# Designing a minibinder for a bacterial SRPBCC domain-containing protein

Target sequence: MTAPIQATTTRTTFRMSTAVSAEIAAPPAAVWALLTDVAAQRRWNSTLTNIDGEIAAGGTVSLVAVASPGRTFKLKVSDVVAGEQMAWSDGFAPMFRGVRTFRLTALPAGGTRFAMDEVFAGLMLPMIAGSLPDFVPIFEAYAADLKRAAETGV

Starting minibinder: DEWKDKLKEFLDEFVEKFDDIEEVIKRLKKSIEKLEEYKEALEEKIEENEDNEKVVKALKKEIKLVDDVIEILKEYVLKYKAKKKEEEEQ

In silico complex, binder last:
Amino acid sequence: MTAPIQATTTRTTFRMSTAVSAEIAAPPAAVWALLTDVAAQRRWNSTLTNIDGEIAAGGTVSLVAVASPGRTFKLKVSDVVAGEQMAWSDGFAPMFRGVRTFRLTALPAGGTRFAMDEVFAGLMLPMIAGSLPDFVPIFEAYAADLKRAAETGV
Amino acid sequence: DEWKDKLKEFLDEFVEKFDDIEEVIKRLKKSIEKLEEYKEALEEKIEENEDNEKVVKALKKEIKLVDDVIEILKEYVLKYKAKKKEEEEQ
């Protein structure tokens, strides 16, 4: 058993950050394909009830999270370096903005270190923070699901 | 002032999630309290940096933004107090 997948949330008055990482026994290209294919995401990702759109530079992703039923989030995809990184964002600074980043780093044995973090920031955070779900188990499930999918080839 | 319209749209959407008008008012008031605390901290920073015109200008700009947000939130407090009173009369 490799190190357990653990996520951490850090919070201040106007900023909340959650991060997770996991080592995946699959090359970065395989992990990237699973991250950027919405049909695959619908199969492997237990944290979503639906996801649609284009996970590519300049694209838009629409998703419905298990933790927030009945709400569709529309996210802009940016900062794309294929096989390495991307960001999904929504909101409007400086009031409230969420940015989720994904990073893949090749490991010597041909595997991948997956890292994902999300920052919520803005002057409205005190109003909404109590309504946000606990992202720790969500991020841990996200990383575990991706690892399973990439390592089993499904 | 496109950000003000977006903030009002965000606020309208957010408050729709609550069945309890009292909870909406409570959250609005808590946000105002936190923003007023932040404004006080910014005012202290101005005093600490009086000889740095660039820093003072940036701090005053932030204070204006915070004041504008507080004003909008206070409008929402009044709106939802009136809505609560209307519902109690039915």

All structures and binding outcomes described here are computed, not measured.

## Helix 1 and the target's aromatic and methionine residues

The first mutant combines F14A and Y80E, and predicted binding is essentially unchanged. The binder's F14, in helix 1, rests against the target's M127 and I128, whereas alanine only grazes M127. Position 80, in helix 3, makes no lasting contact with either side chain. The starting design remains the current lead.

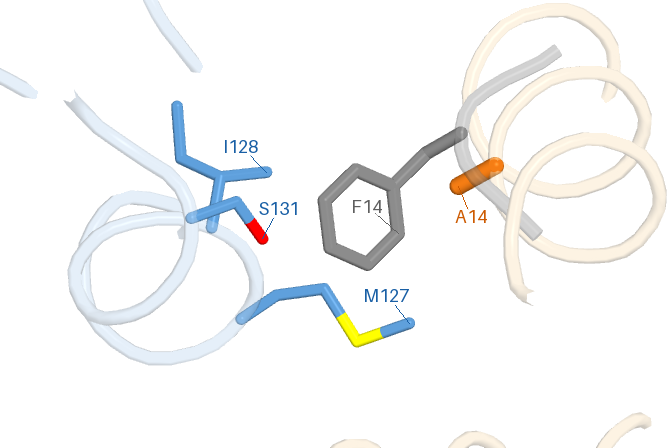
F14A near the target's M127, I128 and S131, with the old side chain gray, the new one orange and target residues blue. Dashes in these pictures mark polar contacts in a single prediction; the text goes by what most predictions agree on, which may be fewer bonds.

L7W with L35I ranks far lower. Tryptophan keeps the leucine's target partners, F92, M95 and M124, and isoleucine in helix 2 still meets the target's F14 and L123. Elsewhere, the binder's F10 loses M124 and its L65 loses L123. A bulkier or differently branched side chain may disturb its neighbors, though either change could be responsible.

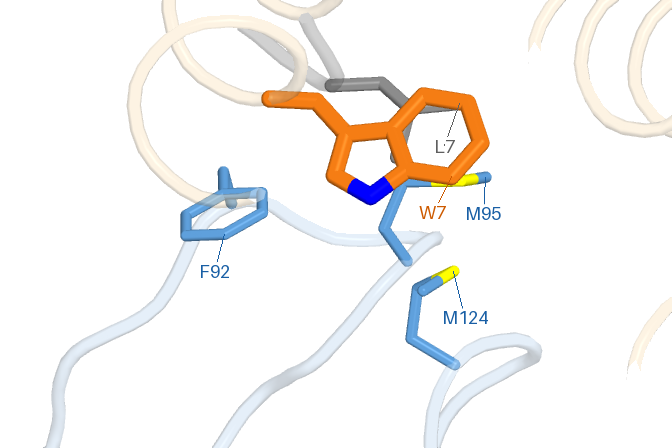
L7W beside the target's F92, M95 and M124.

Together, K6I, F10I and V69F reduce predicted binding. Position 6 still touches the target's F92. The binder's F10 spans F92, F96, M124 and I128, but the smaller isoleucine reaches only F92 and M124. In helix 3, F69 adds the target's L123 and M124 to its M95 contact, while the binder's L73 loses M124 and R27 loses a hydrogen bond to S131. New contacts can come at the expense of existing ones.

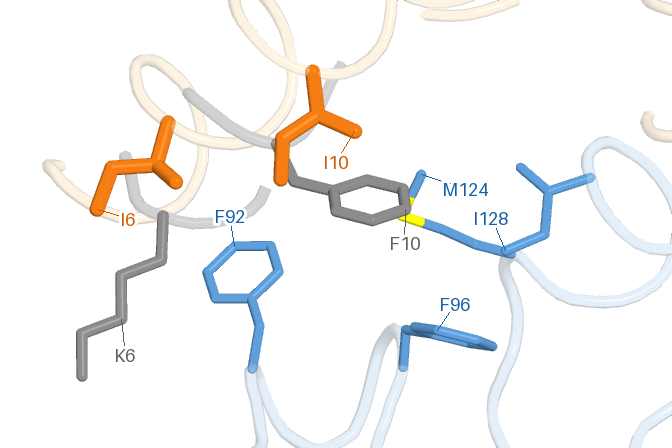
F10I and K6I with the target's F92, F96, M124 and I128.

The mutant carrying F10M and L35M scores far below the current lead. The model cannot place it reliably on the target, so there are no new contacts to interpret. Flexible methionine may be a poor substitute for the flat ring of F10, but the two changes cannot be separated.

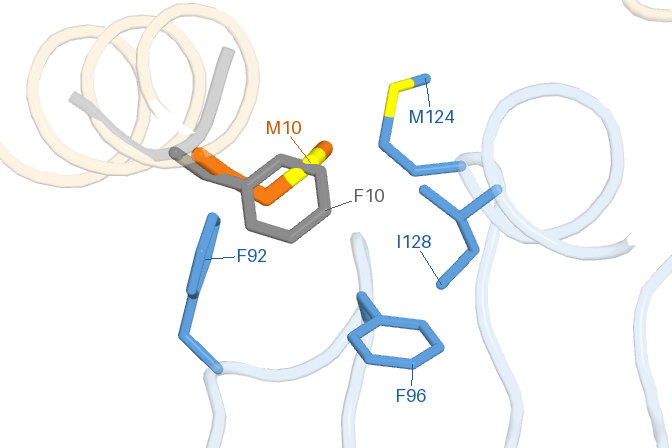
F10M, laid onto the earlier design's pose, near the target's F92, F96, M124 and I128.

L11I, F18A and L28N are jointly predicted to impair binding. I11 keeps the target's M127 and adds M124, and loop residue 18 gives up a marginal contact with S131. In helix 2, polar N28 hardly reaches M127, which leucine had pressed against, and the binder's R27 loses its hydrogen bond to that residue's backbone. Poorer enclosure of this hydrophobic methionine is a plausible cause.

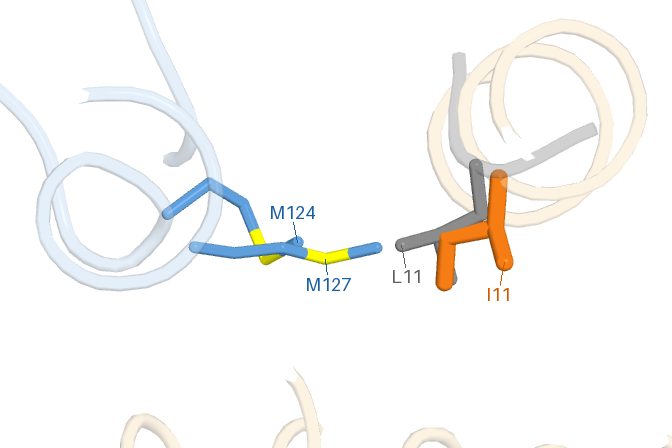
L11I next to the target's M124 and M127.

## Helix 2 and the target's L123 to M127 stretch

With L28F and S31T, predicted binding is improved. F28 offers the target's M127 an aromatic face, a common partner for methionine sulfur. T31 preserves serine's hydrogen bond to the M127 backbone and, with its extra methyl group, also nestles against that residue. The binder's F10 now reaches M127 too. A snugger pocket may explain the gain, and this mutant becomes the current lead.

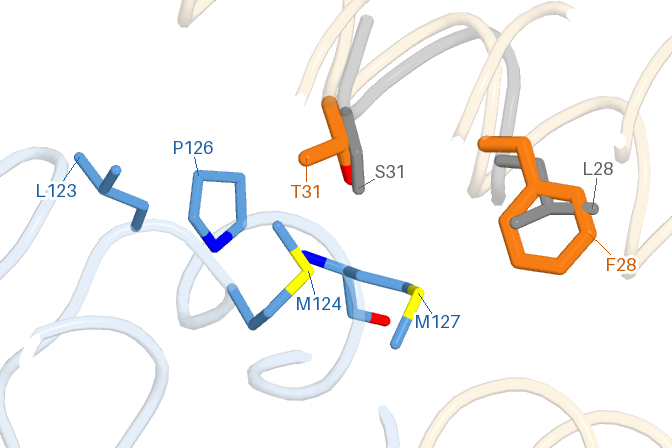
S31T and L28F with the target's L123, M124, P126 and M127.

Combining L11N with L35V makes the design much less likely to bind, by the model. N11 loses the target's M127, and the shorter V35 keeps the target's F14 but not L123. The binder's L65 also comes away from M95 and L123. Hydrophobic contact thins across all three helices, which probably accounts for the drop.

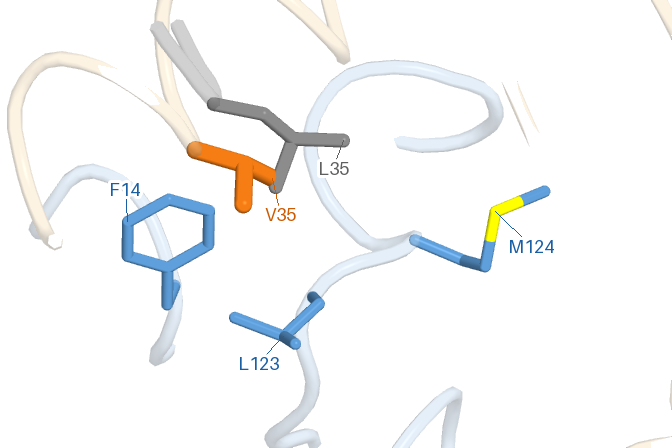
L35V near the target's F14, L123 and M124.

The next mutant, K6R, K17R and L35N, scores above the current lead. N35 stays against the target's F14 and trades leucine's nonpolar contact with L123 for a hydrogen bond to its backbone. R6 touches the target's F92 as lysine did. R17 lies near the target's R71, a pairing of positive charges unlikely to help. The hydrogen bond is an appealing explanation, although it is not tested alone. All three changes are carried forward.

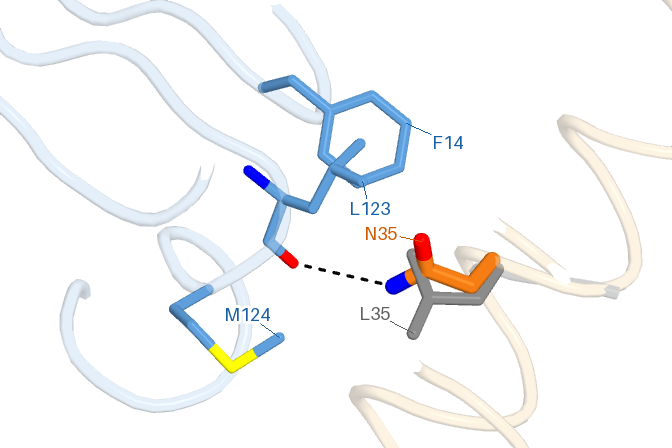
L35N beside the target's F14, L123 and M124.

When N35T is paired with V69Y, predicted binding is reduced. T35 loses the hydrogen bond and only brushes the target's F14. Y69 bonds to the L123 backbone instead and contacts L123 and M124 as well as M95, but the binder's L7 loses F92 and M95, and F10 loses F92. As with F69, a large ring here may crowd other residues off the target.

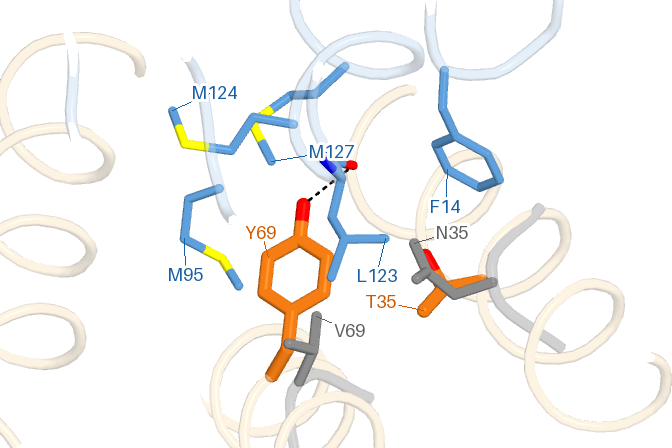
V69Y and N35T with the target's F14, M95, L123, M124 and M127.

## The rim of the interface and helix 3

Y38L and A82V leave predicted binding about where it was. At position 38 in helix 2, leucine retains tyrosine's contact with the target's F14 but drops L123, while the binder's K34 picks up the target's F14. Position 82 stays clear of the target. The tyrosine ring appears dispensable, but the current lead keeps it.

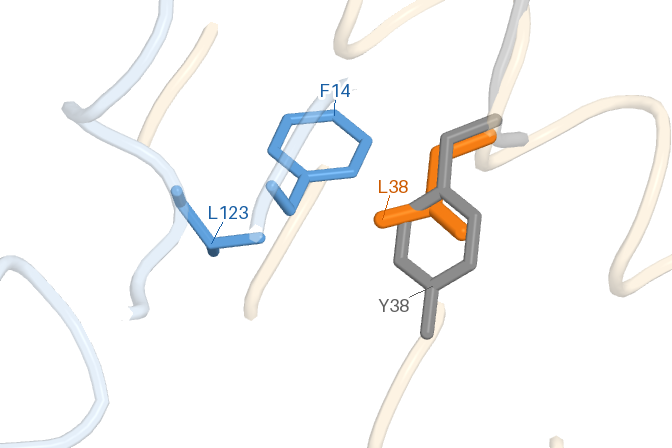
Y38L next to the target's F14 and L123.

E22R plus V69A ranks level with the current lead. Position 22, in helix 2, has no stable target contact with either charge. Alanine at 69 still reaches the target's M95, although the binder's F10 loses M127. A small side chain seems sufficient at 69, and neither change is kept.

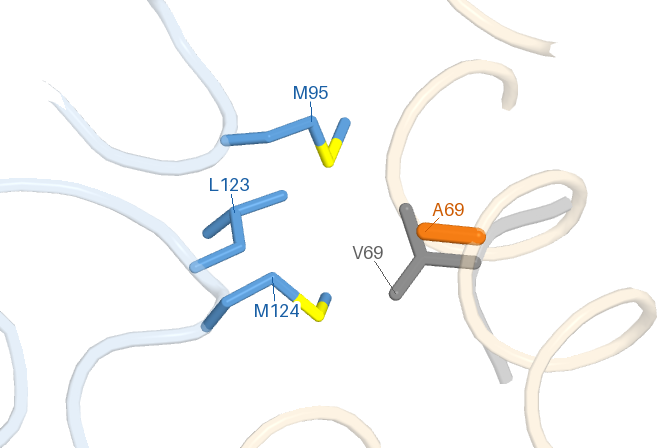
V69A near the target's M95, L123 and M124.

## The hydrophobic center and the surface around it

L7A, F14G and L65A together rank far lower. A7 loses the target's M124, G14 loses M127, and A65 in helix 3 keeps P94 but loses M95 and L123. The binder's W3 gains contacts along target residues 92 to 94, evidently without compensating. These truncations probably hollow out the interface, and glycine may also destabilize helix 1.

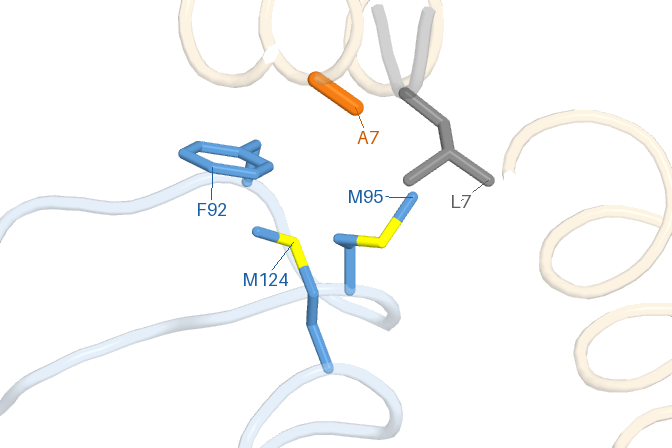
L7A with the target's F92, M95 and M124.

Pairing E9N with F14A impairs predicted binding. Position 9 does not engage the target before or after. A14 again only skims the target's M127, and this time the binder's F10 loses F92, M124 and I128. Since F14A was tolerated in the first mutant, its cost may depend on the surrounding sequence, or E9N may contribute.

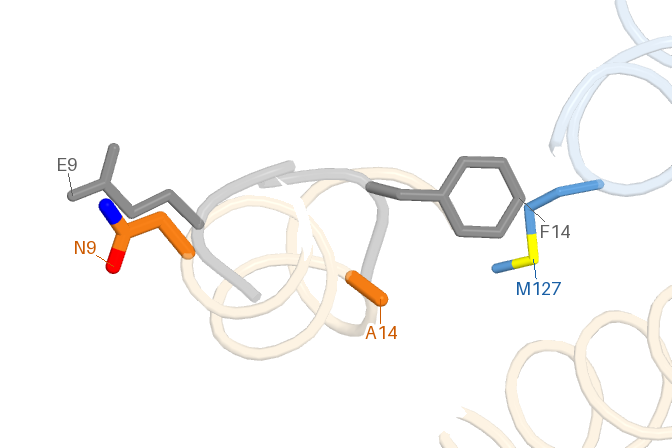
F14A and E9N, with the target's M127.

For K26R and E75A, predicted binding is unchanged. Neither position, in helices 2 and 3 respectively, makes a persistent target contact before or after, which fits the neutral result.

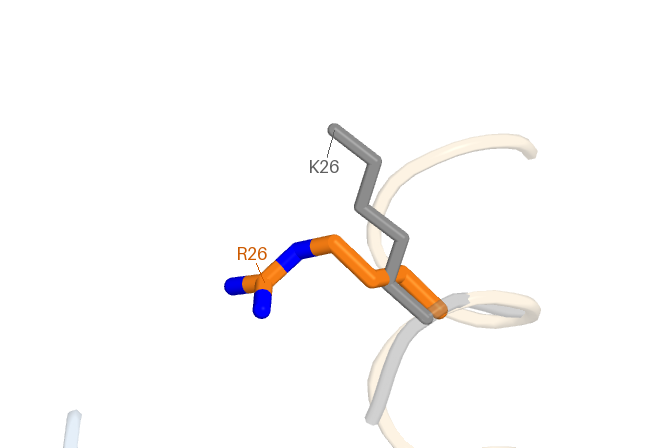
K26R, with no target residue close enough to be drawn.

K30L with V69A scores about the same as the current lead. In helix 2, L30 settles against the target's P126, which lysine only grazed, and A69 again holds M95. The binder's R6 gains a hydrogen bond to the target's G91 backbone, while F10 loses M127. The added contacts bring no net predicted benefit, and the current lead stands.

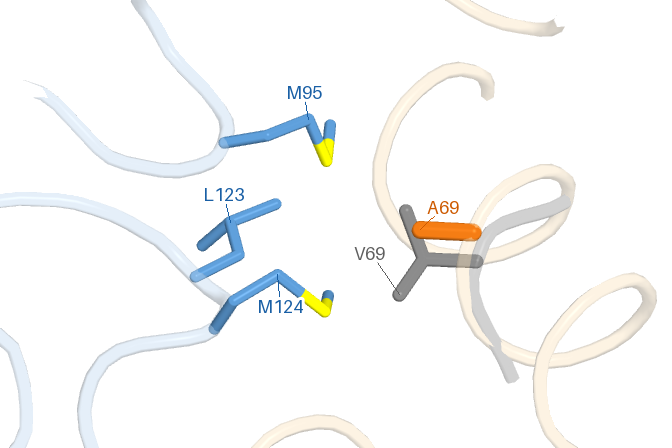
V69A beside the target's M95, L123 and M124.

## What this target wants

The best design overall carries K6R, K17R, L28F, S31T and L35N. It ranks higher than the start, and the model is confident of its interface.

Final sequence: DEWKDRLKEFLDEFVERFDDIEEVIKRFKKTIEKNEEYKEALEEKIEENEDNEKVVKALKKEIKLVDDVIEILKEYVLKYKAKKKEEEEQ

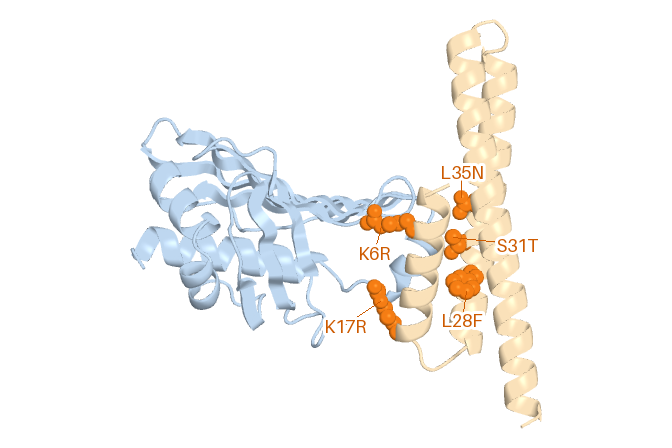
The final complex, with the target pale blue, the binder pale orange and side chains that differ from the start as orange spheres.

The predictions favor a closely fitted hydrophobic surface: the binder's L7, F10 and L65 cover the patch around the target's F92, M95 and M124, while L11, F14 and F28 surround its M127. They also favor polar groups that reach the target's backbone, with R27 and T31 bonding to M127 and N35 to L123. Position 69 does best with a small side chain such as valine or alanine, and positions 22, 26, 30, 38, 75, 80 and 82 accept the changes tried.

Because every mutant combines changes, the cautions are inferences. The predictions argue against shrinking the central hydrophobic residues, placing asparagine at 11 or 28, and putting large rings at 7 or 69. At 35, isoleucine, methionine, valine and threonine appear only in lower-ranking mutants, leaving asparagine as the favored choice.